The target is a Fis family transcriptional regulator from Burkholderia.

Target sequence: MAFHTLVNGEGSGSAVAQLFGAVYGAYYVHEATVGRTDLDAFRLAEAALHDCAVRGKAEGKFTTTADGMAAIQKVLIFRDEQLLNLPAYIIADAQARLSEFVVNDSLSPIVPERKHPHQ

Starting nanobody (VHH), numbered sequentially along the chain: DVQLVESGGGLVQPGGSLRLSCAASGFPFSRYDMGWFRQAPGKEREFIGAIIARDGKTFYAVSVKGRFTISRDNSKNTLYLQMNSLRPEDTAVYYCAAIRHWLGFLGDRYYWGQGTLVTVSS

Computed backbone of the complex, before any changes:
Amino acid sequence: MAFHTLVNGEGSGSAVAQLFGAVYGAYYVHEATVGRTDLDAFRLAEAALHDCAVRGKAEGKFTTTADGMAAIQKVLIFRDEQLLNLPAYIIADAQARLSEFVVNDSLSPIVPERKHPHQ
Amino acid sequence: DVQLVESGGGLVQPGGSLRLSCAASGFPFSRYDMGWFRQAPGKEREFIGAIIARDGKTFYAVSVKGRFTISRDNSKNTLYLQMNSLRPEDTAVYYCAAIRHWLGFLGDRYYWGQGTLVTVSS
Repeated sequence: MAFHTLVNGEGSGSAVAQLFGAVYGAYYVHEATVGRTDLDAFRLAEAALHDCAVRGKAEGKFTTTADGMAAIQKVLIFRDEQLLNLPAYIIADAQARLSEFVVNDSLSPIVPERKHPHQ
Repeated sequence: DVQLVESGGGLVQPGGSLRLSCAASGFPFSRYDMGWFRQAPGKEREFIGAIIARDGKTFYAVSVKGRFTISRDNSKNTLYLQMNSLRPEDTAVYYCAAIRHWLGFLGDRYYWGQGTLVTVSS
């Protein structure tokens, strides 16, 4: 529901917040089952949601690019597969980690890309 | 402790230019999305624009787009605001801000600087 409102041009701050939670929840499940590898999809979805958030703040429109929408959708498909195929305790554990993350002064649970040291 | 210190404010004539700086310390500056806000006397604080840590992309409020430019220098832990074509309505205290929320700018929670006054008057 929240994703469809962004696609239809009816995005809101609430929809963006729900999608952040879905993406980070999926990340915690991925980290617990696969590890800290193959993270590009999560980083791209996160970047797209930050784009929506800052455009919402600057212009009143919670939008991103078509590529950004596709990145969010890809992670939501991962999340659907996780919920279908994984034991409930793994999902519950990831939700507990997300809840703890939310109460801390942290910006992102996703390990940042390493960059050239002299940037 | 997190510290943000703005400088470069002052008196400038309409049509003039001014460059503000914000020196940051006490946090990993290169990882933080940064923003500029301003507050005119008797008015609510107004978002001016932001620069994103990941890719350096900038975003501007409609009131300043095309006149103001945000940049950052991670090697100096410094955020900049270049203000051109200044108008009397740009008179305000200008604040540097660092995002401190997992929802980014949607979460509306920041570390704040103390502010620097910009006066645009003949």

All structures and outcomes here come from a prediction model rather than measurement, and real binding may differ.

## Step 1: Trp102 to Arg

Each step mutates the template, the best design so far, which for now is the starting nanobody. Its Trp102, in CDR3, lies against the target's Phe20, Tyr24, Phe101 and Val102. Mutating it to Arg is predicted to be strongly deleterious.

Arg102 finds no stable partner and the binder shifts, gaining contacts with target His50 and Lys57 while losing others with Val16 and Ala17. This largely nonpolar patch probably cannot repay the cost of stripping water from a charged group.

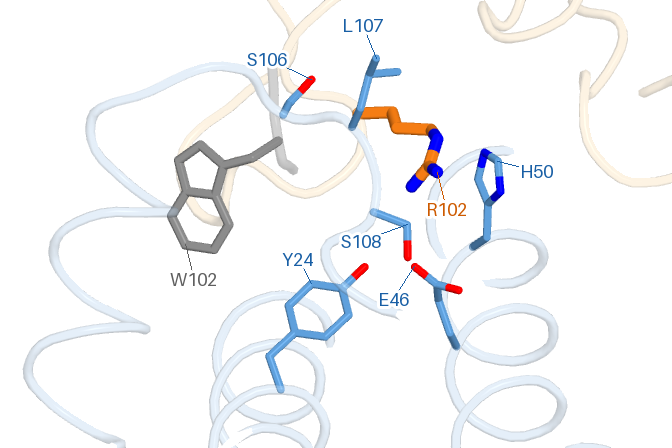
Trp102 (gray) to Arg (orange), with the old binder overlaid on the new pose and target Tyr24, His50 and Leu107 among the residues in blue. These views use one predicted model apiece and draw its polar contacts as dashes; the description keeps to bonds found in a majority of the models.

## Step 2: Leu103 to Val

The next CDR3 residue, Leu103, touches target Ala17 and Phe20. With Val in its place, the design scores below the template.

Val103 keeps both partners and adds target Val16 and Ala53, but the pose moves. Despite some gains elsewhere, binder Phe37 and Arg54 lose their contacts, and the salt bridge from binder Lys65 to target Glu59 breaks. The shorter side chain may reach the surface only by pulling the rest of the nanobody out of position.

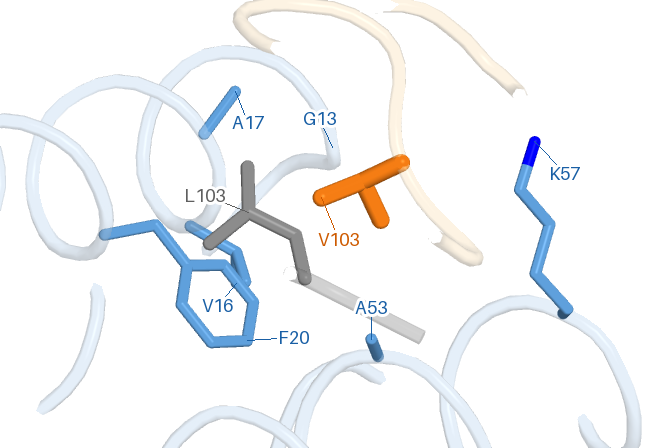
Leu103 to Val near target Val16, Ala17, Phe20 and Ala53, with the old binder overlaid on the new pose.

## Step 3: Asp108 to His

Asp108 in CDR3 forms a salt bridge with the target's Lys57. The His variant scores far below the template.

His108 makes no lasting contact and the nanobody repositions. A few new interactions appear, but binder Trp102 leaves target Phe20 and Tyr24, and the salt bridge to target Glu59 also goes. The negative charge, which His cannot supply, likely helps orient the whole loop.

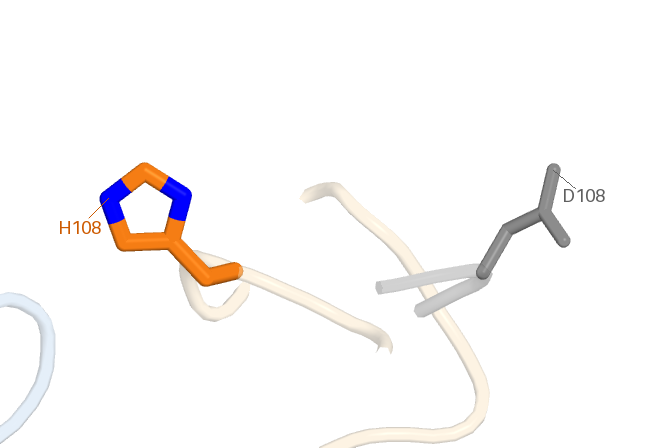
Asp108 to His, with the old binder overlaid on the new pose and no target residue near enough to draw.

## Step 4: Arg54 to Leu

In CDR2, Arg54 rests against target Ala47. Replacing it with Leu is predicted to be highly deleterious.

The model can no longer place the nanobody reliably, so there are no new contacts to interpret. A long, charged side chain may suit this spot better than a branched hydrophobe, but the Ala47 contact alone does not explain so large an effect.

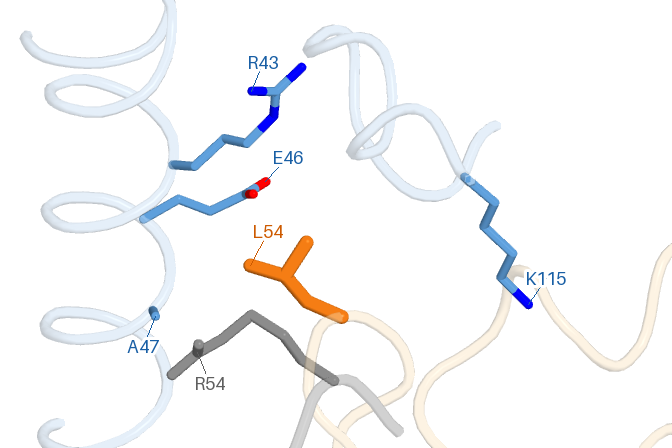
Arg54 to Leu, shown with target Arg43, Glu46, Ala47 and Lys115.

## Step 5: Trp102 to Phe

Binder Trp102, still against target Phe20, Tyr24, Phe101 and Val102, now becomes Phe. This mutation is predicted to be beneficial, and the variant becomes the template.

Phe102 gives up target Phe20, keeps the other partners and reaches Leu107, while its backbone forms a hydrogen bond to target His50. Unlike Arg, Phe preserves an uncharged aromatic face. Being smaller than Trp, it plausibly lets the main chain settle where that hydrogen bond can form.

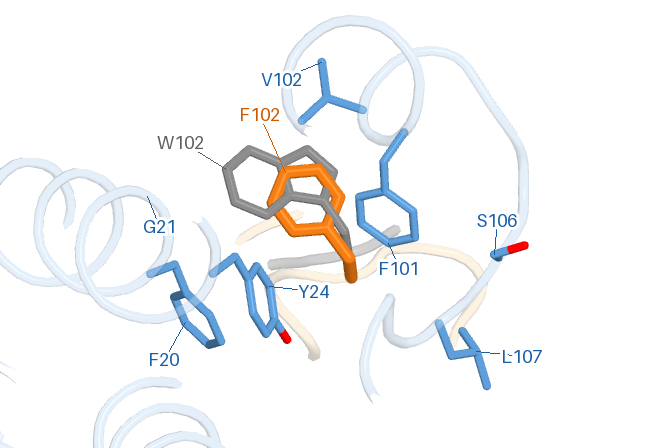
Trp102 to Phe among target Phe20, Tyr24, Phe101, Val102 and Leu107.

## Step 6: Leu106 to Tyr

In the new template, Leu106 of CDR3 sits against Gly13, Val16 and Ala17 on a target helix. Tyr here scores far below Leu.

Tyr106 retains only the contact with Gly13. Small residues such as Gly and Ala let a partner come close to the helix backbone, and a long, rigid ring with a polar tip probably follows that surface less well than Leu does.

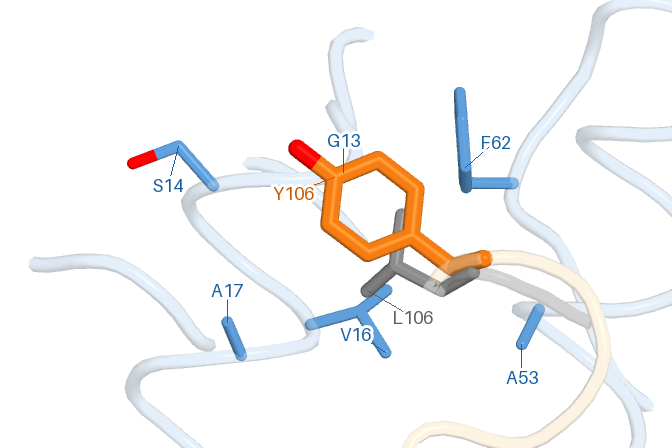
Leu106 to Tyr beside target Gly13, Val16, Ala17, Ala53 and Phe62.

## Step 7: Leu106 to Phe

The same Leu106, in contact with target Gly13, Val16 and Ala17, is changed to Phe, which has the ring without the hydroxyl. The predicted effect is strongly deleterious, so Leu stays.

Phe106 touches target Gly13, Ala53 and Phe62 but loses Val16 and Ala17. Elsewhere, binder Phe102 picks up target Phe20. Since both aromatics at 106 lose the same helix contacts, ring shape or bulk is a likelier problem than the hydroxyl.

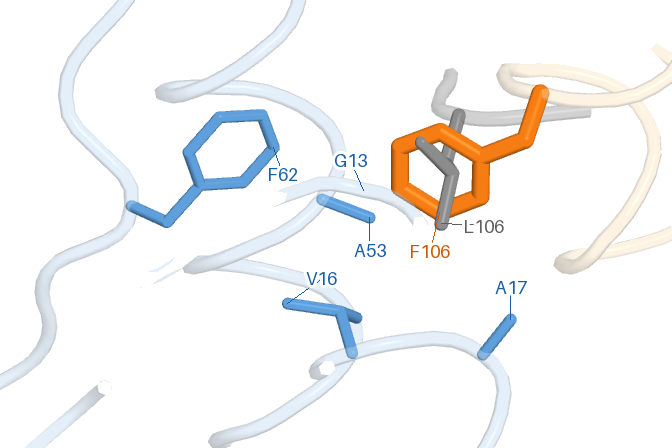
Leu106 to Phe, with target Gly13, Val16, Ala17, Ala53 and Phe62.

## Step 8: Phe102 to Tyr

Binder Phe102 contacts target Tyr24, Phe101, Val102 and Leu107, with its backbone bonded to His50. Mutated to Tyr, the design scores above the template and is carried forward in its place.

Tyr102 keeps the backbone hydrogen bond and all the ring's partners except Leu107. This fits a preference for a single aromatic ring. The hydroxyl has no identified target partner, however, so these contacts do not explain the advantage over Phe.

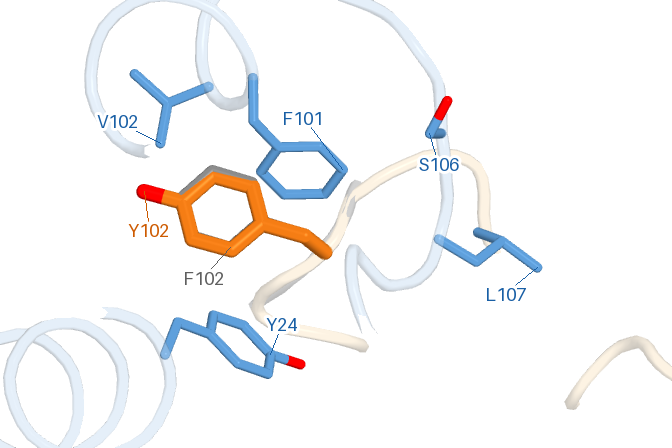
Phe102 to Tyr among target Tyr24, Phe101, Val102, Ser106 and Leu107.

## Step 9: Phe105 to Ile

Phe105 in CDR3 lies across target Val54 and Lys57, about one helical turn apart. Changing it to Ile is predicted to be severely deleterious.

No dependable binding arrangement emerges. Ile is also hydrophobic, which suggests that shape matters: a flat ring can cover both a valine and the hydrocarbon stretch of a lysine, while a shorter, beta-branched side chain may not.

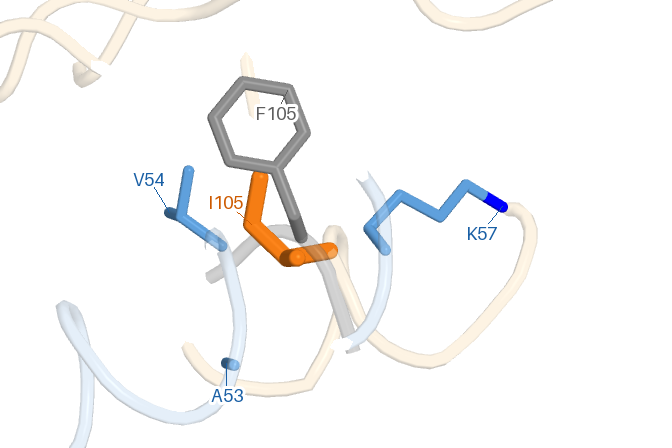
Phe105 to Ile next to target Ala53, Val54 and Lys57.

## Step 10: Arg100 to Tyr

Arg100 in CDR3 makes a salt bridge with Asp105 in a target loop. The Tyr variant scores below the template.

Tyr100 still touches Asp105, but the charge pairing is gone, and a neutral ring is presumably a poorer partner for a carboxylate. Binder Arg109 also pairs with Asp105, which may cushion the loss.

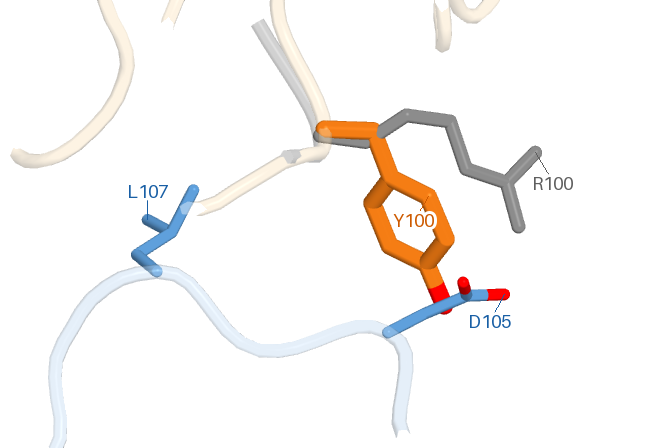
Arg100 to Tyr, shown with target Asp105 and Leu107.

## Step 11: Phe105 to Val

This step exchanges binder Phe105, the ring over target Val54 and Lys57, for Val. The result scores far below the template.

As with Ile, the model is unsure where the nanobody sits. Val is likewise beta-branched and is shorter still, consistent with a need for the reach and broad face of Phe.

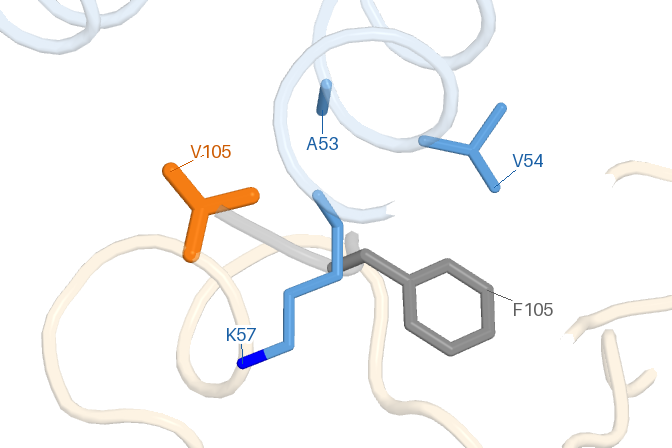
Phe105 to Val, overlaid on the template's pose, with target Ala53, Val54 and Lys57.

## Step 12: Ile52 to Val

Ile52 in CDR2 contacts target Val54 in the current template. Shortening it to Val is predicted to be deleterious.

Val52 only grazes that residue. The mutation keeps both branching and nonpolar character while removing a single carbon, so looser packing is the simplest explanation.

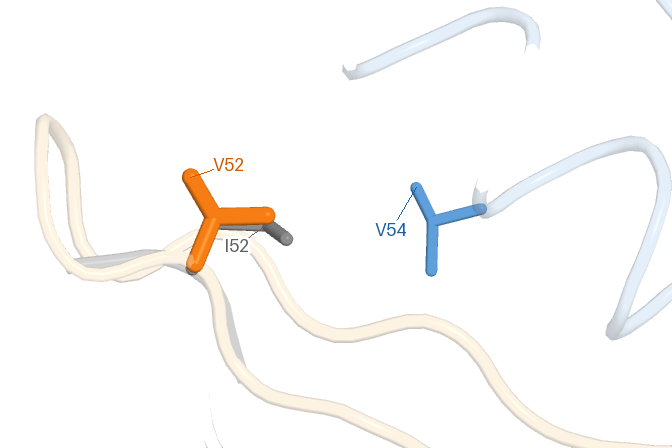
Ile52 to Val beside target Val54.

## Step 13: Tyr32 to Thr

Tyr32 in CDR1 leans on Leu107 in a target loop. With Thr there, the design scores far below the template.

The predicted complex is too uncertain to read contacts from. Thr retains a hydroxyl but has little of the ring's length or surface, so it may fall short of Leu107 or leave the neighboring binder loops less well supported.

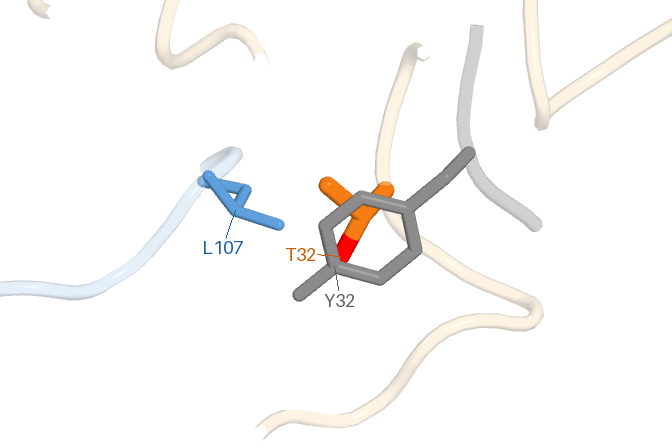
Tyr32 to Thr, shown with target Leu107.

## Step 14: Ile99 to Tyr

Ile99, near the start of CDR3, makes only glancing contact with target Leu107. Enlarging it to Tyr is predicted to be strongly deleterious.

Tyr99 engages Leu107 no better. Binder Tyr102 gains target Phe20 but loses its backbone bond to His50, and binder Phe105 trades target Lys57 for Ala53. The added bulk seems to disturb CDR3, suggesting that a residue can matter through loop shape even when it hardly meets the target.

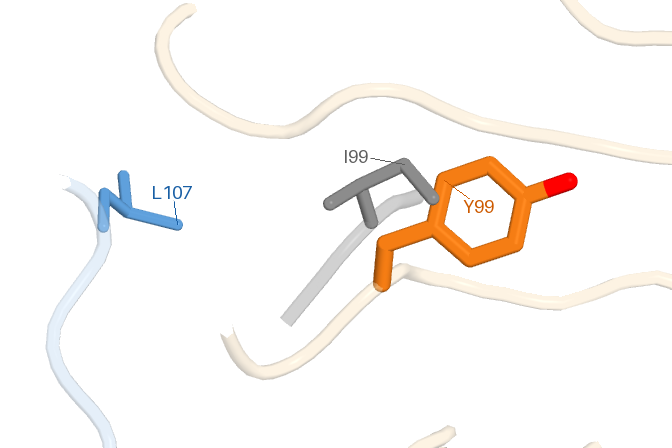
Ile99 to Tyr near target Leu107.

## Step 15: Leu103 to Gln

Binder Leu103, against target Ala17 and Phe20, is replaced by the similarly sized but polar Gln. This variant scores far below the template.

The model finds no convincing placement for it. An amide facing those nonpolar side chains would probably lose hydrogen bonds to water without replacing them. Together with the Val result, this suggests that both the length and the hydrophobicity of Leu count.

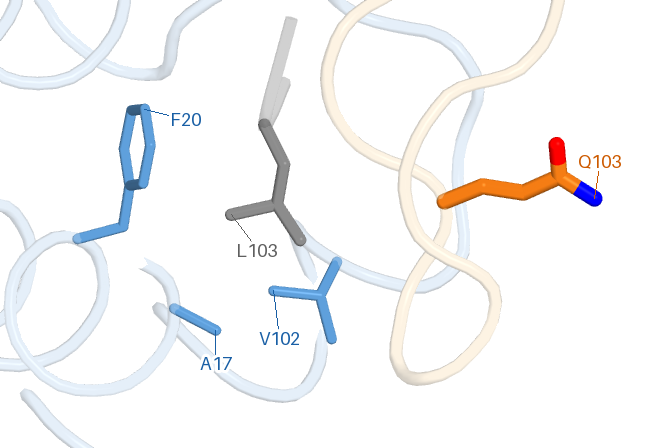
Leu103 to Gln, overlaid on the template's pose, with target Ala17, Phe20 and Val102.

## Step 16: Phe105 to Leu

Here binder Phe105, spanning target Val54 and Lys57, becomes Leu, a hydrophobe without beta-branching. The mutation is predicted to be highly deleterious.

Leu105 holds on to Val54 but loses Lys57. Beta-branching alone is therefore unlikely to account for the Ile and Val results. What all three lack is the ring, which appears necessary for covering the lysine.

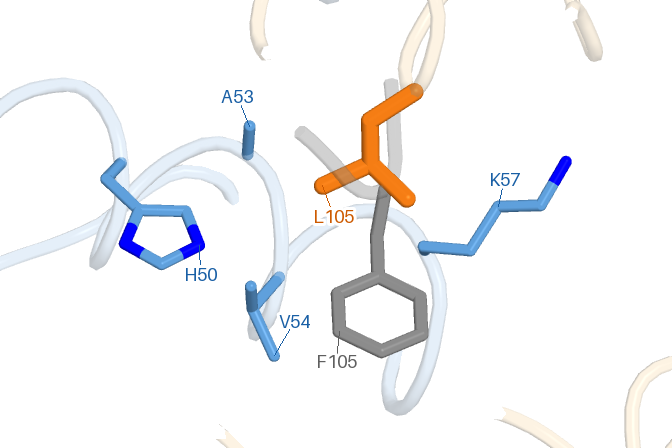
Phe105 to Leu beside target His50, Ala53, Val54 and Lys57.

## Step 17: Phe105 to Gln

Gln puts a flexible, polar side chain where binder Phe105 meets target Val54 and Lys57. It scores far below the template, which keeps Phe.

The nanobody's position on the target becomes uncertain. An amide could in principle accept a hydrogen bond from lysine, but it seems no substitute for a broad aromatic surface.

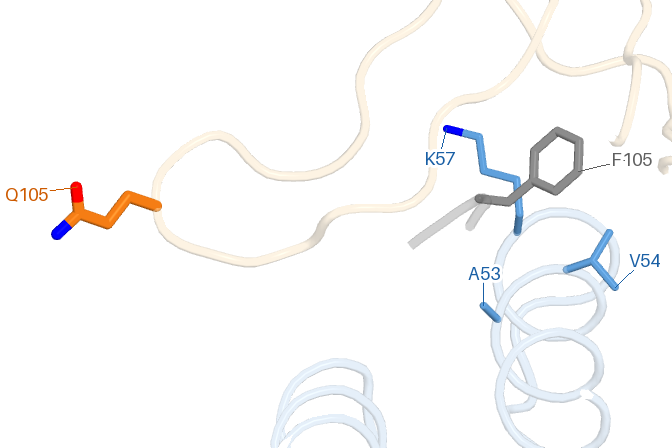
Phe105 to Gln, overlaid on the template's pose, with target Ala53, Val54 and Lys57.

## The resulting design and what the target favors

The best design comes from step 8 and scores above the starting nanobody. It differs only by Trp102 to Tyr, reached by way of Phe, and its interface is predicted with confidence.

Final sequence: DVQLVESGGGLVQPGGSLRLSCAASGFPFSRYDMGWFRQAPGKEREFIGAIIARDGKTFYAVSVKGRFTISRDNSKNTLYLQMNSLRPEDTAVYYCAAIRHYLGFLGDRYYWGQGTLVTVSS

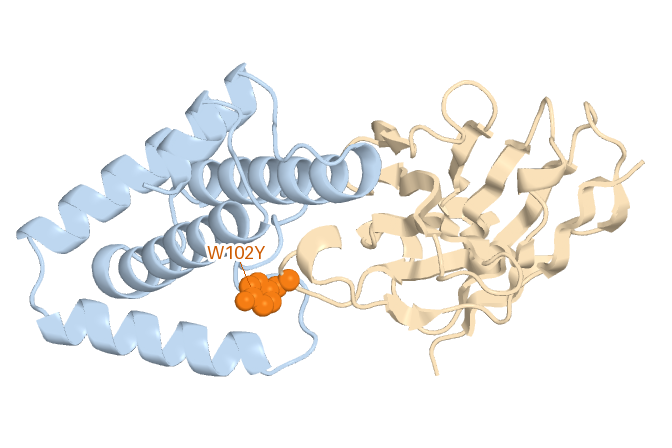
The whole final complex, with the target in pale blue, the binder in pale orange and the Tyr102 side chain as orange spheres.

The predictions favor a CDR3 that lays closely fitted hydrophobic side chains on the target's helices. Position 102 does best with a single aromatic ring, Tyr ahead of Phe, facing target Tyr24, Phe101 and Val102 while its backbone bonds to His50. Position 105 favors Phe over every alternative tried for covering target Val54 and Lys57. Leu suits both 103, against target Ala17 and Phe20, and 106, which in the final model meets target Gly13, Val16, Ala17, Ala53 and Phe62.

Around this core, the predictions favor complementary charges: binder Asp108 with target Lys57, and binder Arg100 with target Asp105. They also favor keeping the binder's Tyr32, Ile52 and Arg54, which meet target Leu107, Val54 and Ala47 respectively. The salt bridges from binder Arg109 and Lys65, and the framework rings Phe37, Phe47 and Phe59, are part of the modelled interface too, though no mutation tests them directly.

The changes to avoid, by these predictions, are Arg at 102, Gln at 103 or 105, aliphatic replacements for Phe105, aromatic rings at 99 or 106, loss of charge at 100 or 108, and shorter side chains at 32, 52, 54 or 103. New contacts alone are a poor guide, since several variants gain them while giving up existing ones and score below the template.